# Substitutions in a minibinder against a Nocardia protein

The target is a type VII secretion system-associated protein from Nocardia.

Target sequence: MTEQSNGNDAEWLFLIDPGWQPADEDDRPPAHAVLGGWFVDTHGTAGEFQPNPDYHPADEGPFIDPIDATLRLVLEKRAEPGQLLATLRGAVVGVAVDENGNPVVAASPDQIPCVLVTSAPEHRRHAQVEGWTEVSMAELAAALPEEGIDVLINPGAPASMRLLAGAVKAAVAVAT

Starting binder sequence: SNSGDYTEFIAIIIYPDEEDGEIRVGLLVFEADEDGNVVSKKFLREDDPLFEEKLRKLLRLDQ

Modelled complex:
Amino acid sequence: MTEQSNGNDAEWLFLIDPGWQPADEDDRPPAHAVLGGWFVDTHGTAGEFQPNPDYHPADEGPFIDPIDATLRLVLEKRAEPGQLLATLRGAVVGVAVDENGNPVVAASPDQIPCVLVTSAPEHRRHAQVEGWTEVSMAELAAALPEEGIDVLINPGAPASMRLLAGAVKAAVAVAT
Amino acid sequence: SNSGDYTEFIAIIIYPDEEDGEIRVGLLVFEADEDGNVVSKKFLREDDPLFEEKLRKLLRLDQ
């Protein structure tokens, strides 16, 4: 569940671990359940995601990164799609590369040529690739053709998703 | 080949809606035979009656 003020005031927007649920309406998430946040300016534009160093998952289970968390919240109608854009806009991601450092293009499960991308190093265990290079989402968007090659995020993970190239480019665009 | 041998897959798709330019979430539901050949595909927008059912199946939220 995200918290935010309505209107033109600048304020922090916090990203809550979707696995945490309040016991009653007045509960606030404990510090270890807050993944981090964004500072949202008076125009509604979110800055870079600021991780909370006190965050840790509820148990020793799977790692949850901000993109996974935001996608889950959007799918559960607990966050707006604009939050996913904000999370992507500020992200640094791993791109799968071959032995020469060139991006790997592989078919998605639905047979679309994709570059393979992980939202956090912990997700790399699900893919059999030579290596990874870290890029910003802006760098990734600039490198993609306008069409024909999409992005497959977290291949092999339960919440893997395919971002159309147009969606990636839209995510990094600056409003206003 | 025979009915009942097909395996259903569900993929999460993030796409720009051509009508309004908004970023949306969709689901691609496809079936494959035992050899891995795709035999059917259906794209579900968020307003499709089947969207919630297929999403819950993908995320294993149903009992």

Every structure and every rise or fall in binding described here is a computed prediction, unchecked by experiment.

1. Problem: The starting binder is the first template, the design against which a mutant is judged. How does I13V, in its first strand, compare? Solution: The mutant is inferior by the score, so the template stands. Binder I13 rests against target R162, and valine offers one methyl group less for that contact. Poorer packing is a possible cause, but the mutant cannot be placed reliably on the target, so its contacts are unknown.

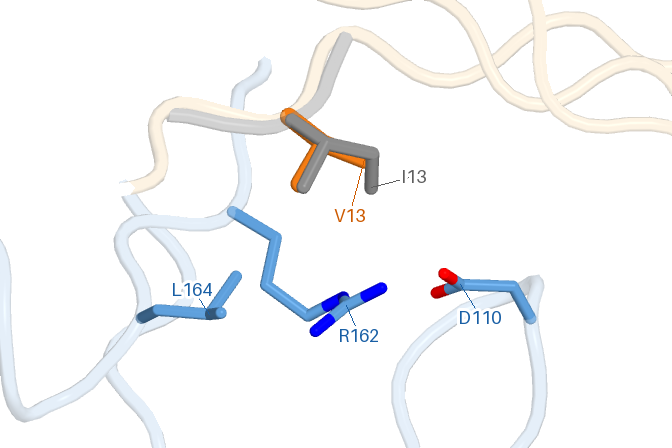
I13V is shown with target D110, R162 and L164, with the old side chain gray, the new one orange and target residues blue. Throughout, dashed lines are the polar contacts of just the one model drawn; the description keeps to bonds found in a majority of the models.

2. Problem: What does D62M do at the end of the binder's helix? Solution: It is predicted to be highly advantageous and becomes the template. The aspartate has no lasting contact, whereas methionine lies against target R72, L75 and A159. Binder L59 also gains contacts with target L75 and E76. A flexible, nonpolar side chain probably suits this patch, which includes the hydrocarbon stem of the arginine, and helps seat the helix.

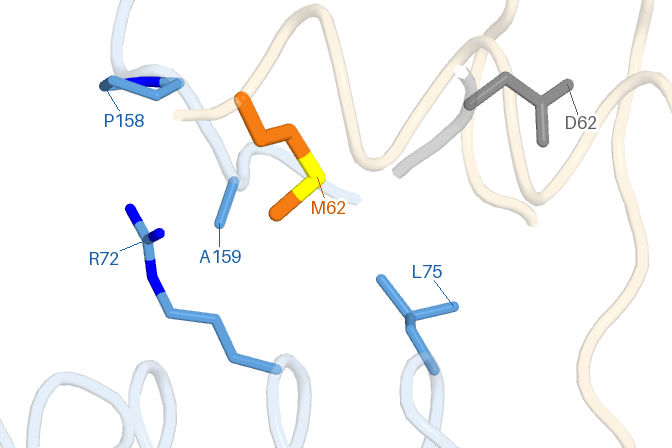
D62M is shown with target R72, L75, P158 and A159, the old binder superimposed on the new pose.

3. Problem: How does a branched side chain fare at the same position, in M62L? Solution: The substitution is predicted to be tolerated, with no clear change, and the template keeps methionine. Leucine gives up target R72 and L75, retains A159 and adds P158. The two aliphatic residues seem to cover different parts of the patch to similar effect.

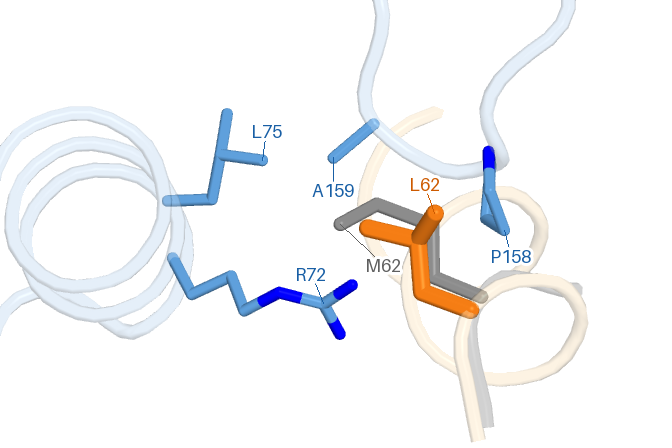
M62L is shown beside target R72, L75, P158 and A159.

4. Problem: Y15V exchanges an aromatic residue in the binder's first strand for a small one that favors strands. What follows? Solution: The mutant is far inferior by the score, and tyrosine stays. Y15 lies against target L164, while the valine mutant has no dependable bound model. The ring may supply a broad packing surface that valine cannot match.

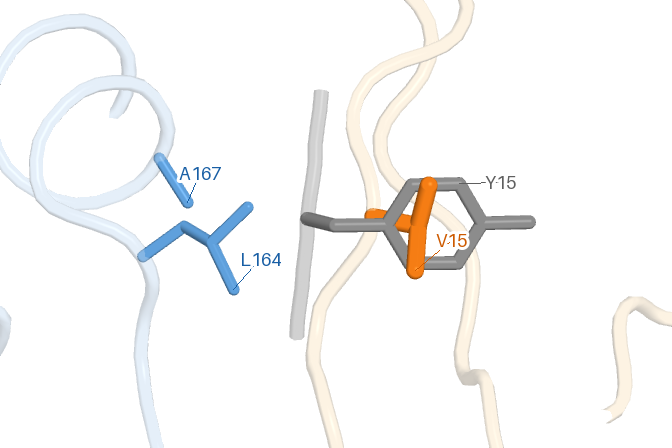
Y15V is shown with target L164 and A167, the mutant superimposed on the template's pose.

5. Problem: What comes of removing a methyl group in the same strand with I12V? Solution: This is predicted to be advantageous and is carried forward. Binder I12 touches target L71, L75 and M161. Valine no longer reaches L71, but keeps the other contacts and the backbone hydrogen bond to target R162. The site may be tight, so that a smaller side chain lets the binder and target strands pair more comfortably.

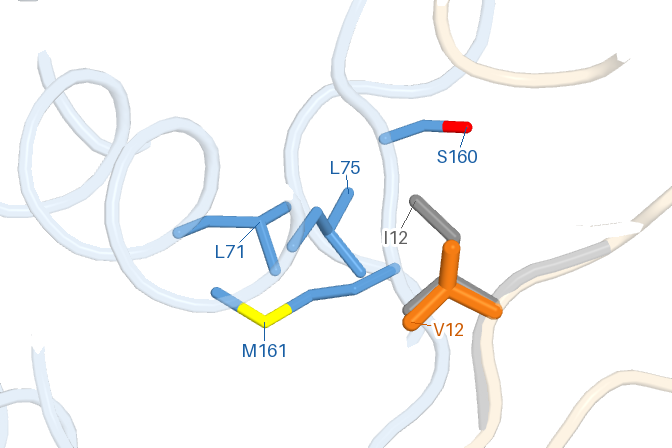
I12V is shown among target L71, L75, S160 and M161.

6. Problem: L59E places a charge on the binder's helix. How does the design respond? Solution: The prediction is that it is severely damaging, so leucine remains. L59 sits against target L75 and E76. Glutamate loses that packing and brings its negative charge close to E76, probably adding repulsion to the loss of a hydrophobic contact.

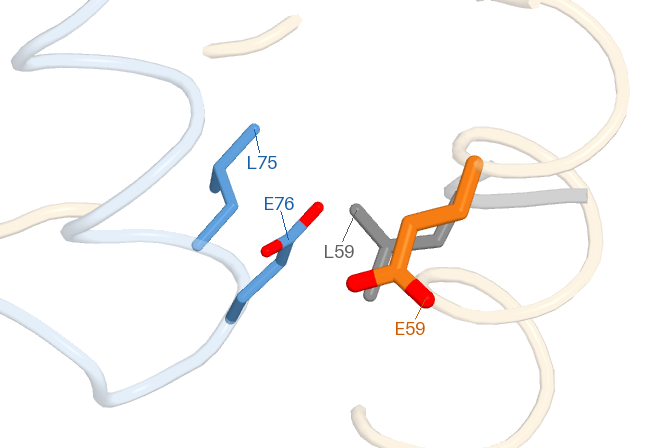
L59E is shown next to target L75 and E76.

7. Problem: What happens when K41I removes a charge from the binder's third strand? Solution: By the score, the mutant is far inferior, and it is set aside. Both lysine and isoleucine touch target D110, but the binder shifts its position and its L28 loses contact with that aspartate. A positive, flexible side chain is plausibly a better neighbor for the acidic D110 than a stiff nonpolar one.

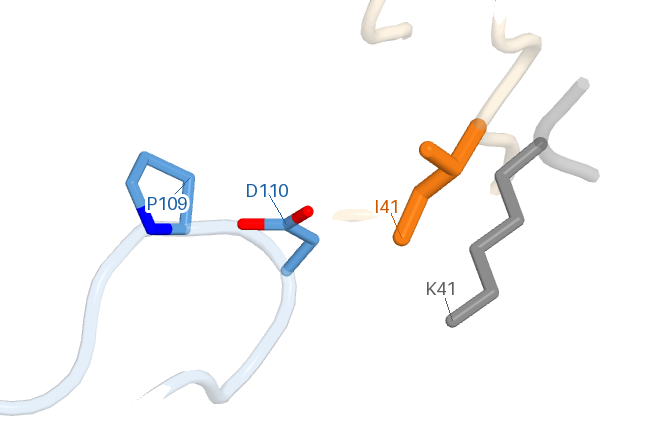
K41I is shown with target P109 and D110.

8. Problem: I23L, in the binder's second strand, moves a branch without changing the residue's size. Does it matter? Solution: It is predicted to be strongly damaging, and the template is unchanged. Isoleucine meets target L85, A167 and A170, whereas leucine misses A170. A new contact between binder I13 and target L164 does not compensate. This hydrophobic site appears to select for shape as well as chemistry.

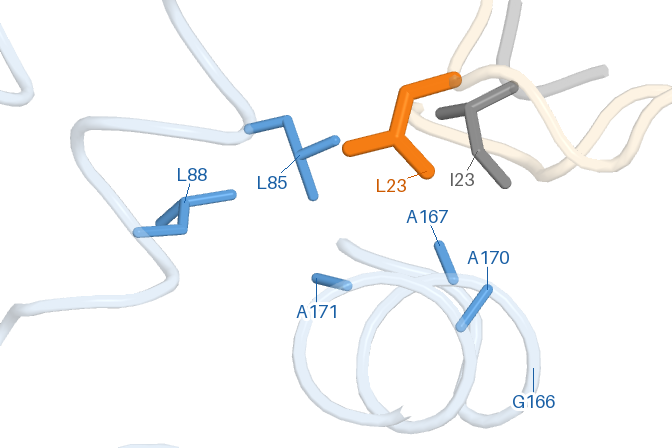
I23L is shown among target L85, L88, G166, A167, A170 and A171.

9. Problem: Further along that strand, what is the effect of the longer side chain in V25K? Solution: The mutant is much inferior by the score and is dropped. Valine only grazes target V74, L75 and P81, while lysine makes firmer contact with V74. The likely cost is holding a charged group away from water among nonpolar residues, which closer contact need not repay.

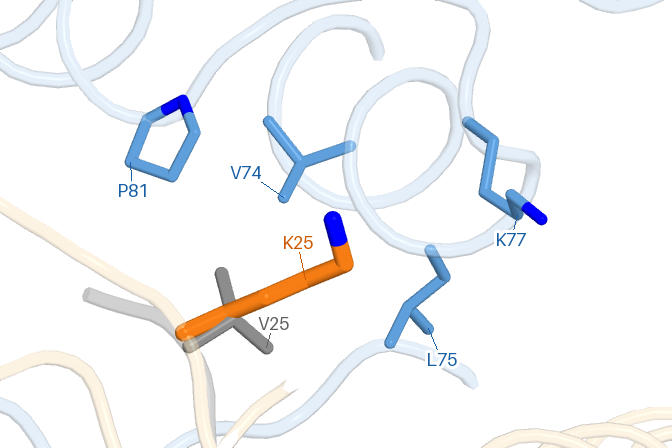
V25K is shown with target V74, L75, K77 and P81.

10. Problem: Back on the helix, how does the aromatic substitution L59F perform? Solution: It is predicted to be very damaging, so the template retains leucine. Phenylalanine touches the same target residues, L75 and E76, but binder M62 loses its contact with L75. The ring may crowd its neighbor off that shared surface. Together with L59E, this suggests that the position needs both nonpolar character and moderate size.

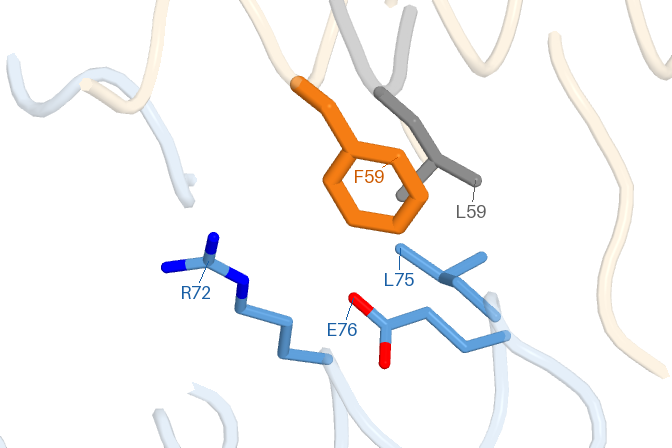
L59F is shown beside target R72, L75 and E76.

11. Problem: A11D adds an acidic group to the binder's first strand. Which way does the prediction move? Solution: The mutant is superior by the score and takes over as the template. Alanine makes no consistent contact, and aspartate only brushes target P109. So faint a contact does not explain the gain.

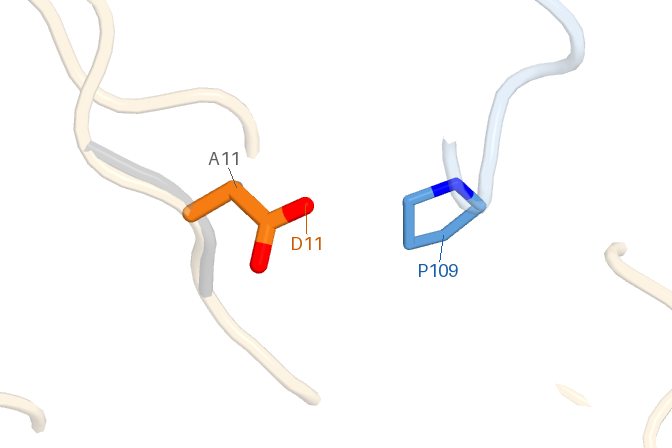
A11D is shown near target P109.

12. Problem: What does a ring at the end of the helix bring, in M62F? Solution: The substitution is predicted to be damaging and is not kept. Phenylalanine preserves methionine's contacts with target R72, L75 and A159 and adds P158, but binder I14 parts from target M161. Since leucine is tolerated here, the bulk and rigidity of the ring may be what disturbs the packing of the strand.

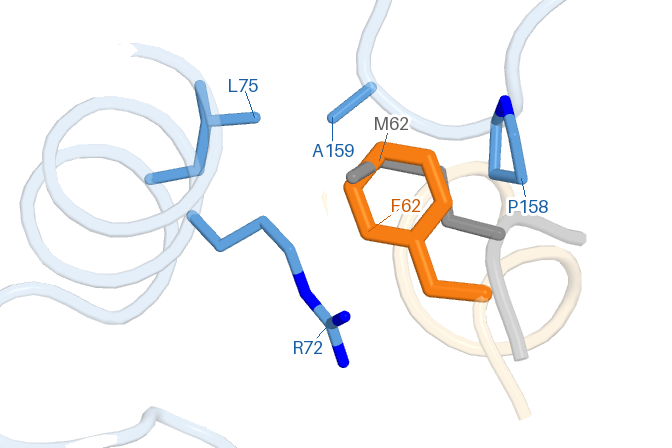
M62F is shown with target R72, L75, P158 and A159.

13. Problem: How does V12L, in the first strand, compare with the template? Solution: It is inferior by the score, and valine stays. Leucine keeps target L75, M161 and the backbone bond to R162, and it also reaches L71, while binder I14 loses target M161. Both isoleucine and leucine touch L71 and both trail valine, which supports the idea of limited room.

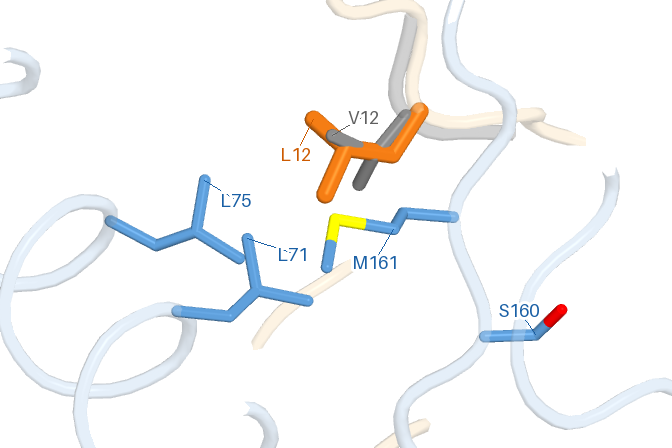
V12L is shown among target L71, L75, S160 and M161.

14. Problem: A32R puts a long basic side chain on the binder's second strand. What is the result? Solution: It is predicted to be advantageous and joins the template. Alanine has no stable contact with the target, and arginine just skims target P109. Elsewhere, binder M62 gains a backbone hydrogen bond to target R72. A small change in seating might contribute, but the arginine's own contact leaves the cause unclear.

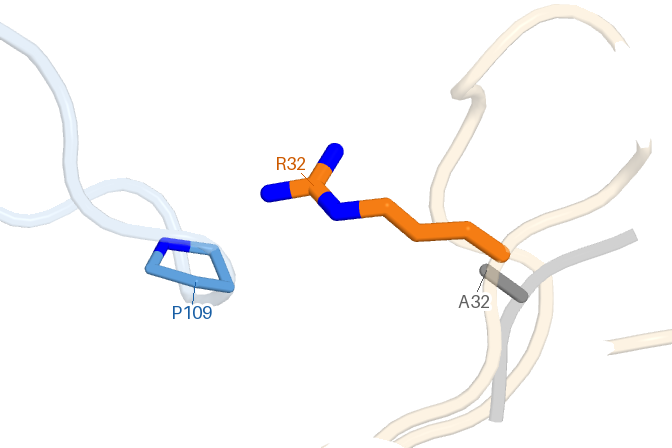
A32R is shown near target P109.

15. Problem: What does reversing a charge on the binder's helix with E52R do? Solution: The reversal is predicted to be tolerated, about level with the template, which keeps glutamate. E52 forms a salt bridge with target K77, and arginine finds no regular partner. However, binder E46 now pairs with K77, as it does in the starting design, and this exchange probably offsets the loss.

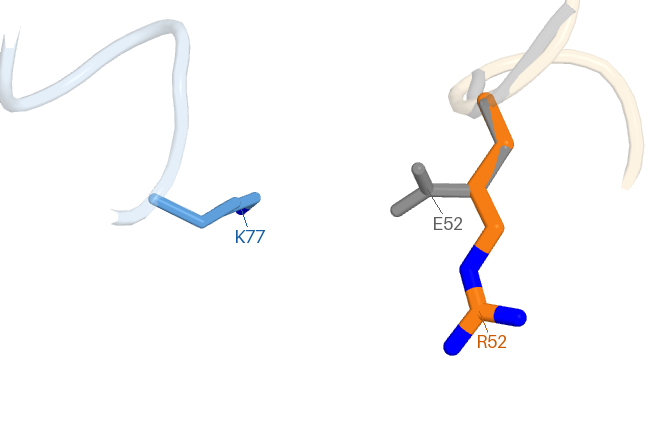
E52R is shown with target K77.

16. Problem: How does a hydrophobic residue serve in place of the first strand's aspartate, in D11L? Solution: By the score the mutant is inferior, so aspartate is retained. Where D11 lightly touches target P109, leucine settles against target M161, and binder P16 gains target A167. Meanwhile, binder V38 and K41 lose target P109 and D110, respectively. The hold on that loop may be worth more than the new packing.

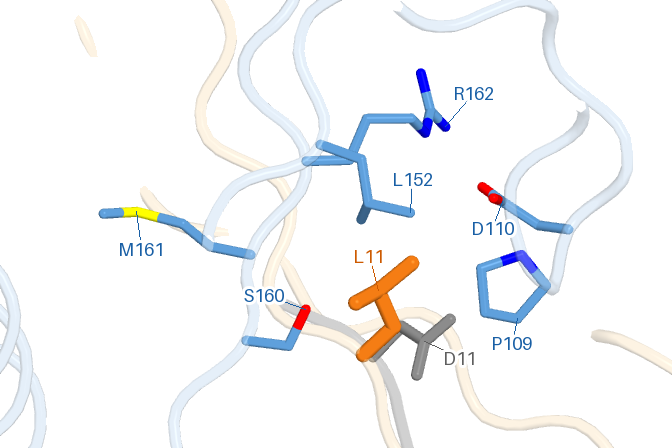
D11L is shown with target P109, D110, L152, S160, M161 and R162.

The best design overall is A11D/I12V/A32R/D62M. It is far superior to the start by the score, and its interface is modelled with confidence.

Final binder sequence: SNSGDYTEFIDVIIYPDEEDGEIRVGLLVFERDEDGNVVSKKFLREDDPLFEEKLRKLLRLMQ

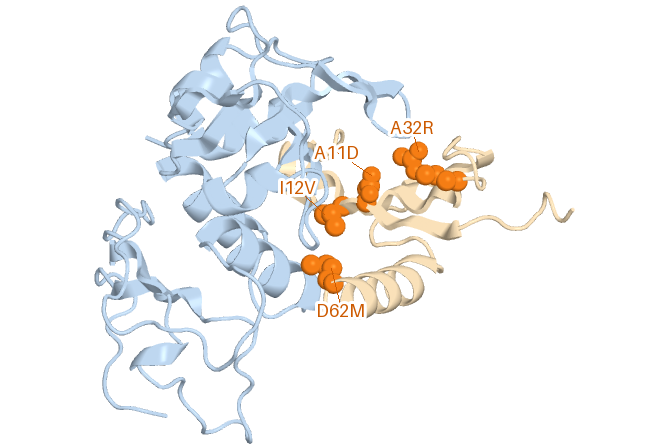
The final complex is shown with the target pale blue, the binder pale orange and the side chains that differ from the start as orange spheres.

The predictions favor a binder whose first strand pairs with the target's backbone, through hydrogen bonds from binder V12 and I14 to target R162, and from I14 to target L164. Along this strand the preferred size depends on the position: valine is best of those tried at 12, but is inferior to isoleucine at 13 and tyrosine at 15. Binder position 23 favors isoleucine over leucine against target L85, A167 and A170.

On the binder's helix, the models favor aliphatic residues around target L75, with leucine at 59 and methionine or leucine at 62. An acidic partner for target K77 can come from binder position 46 or 52. The target loop at P109 and D110 is held by binder L28, F30, V38 and K41, with lysine preferred to isoleucine at 41. Near this loop, binder D11 and R32 are favored for reasons the contacts do not settle.

The predictions argue against aromatic rings at binder positions 59 and 62, glutamate at 59, lysine at 25 and leucine at 11 or 12. Several of these substitutions gain a local contact while another is lost elsewhere, so each is best judged across the whole interface.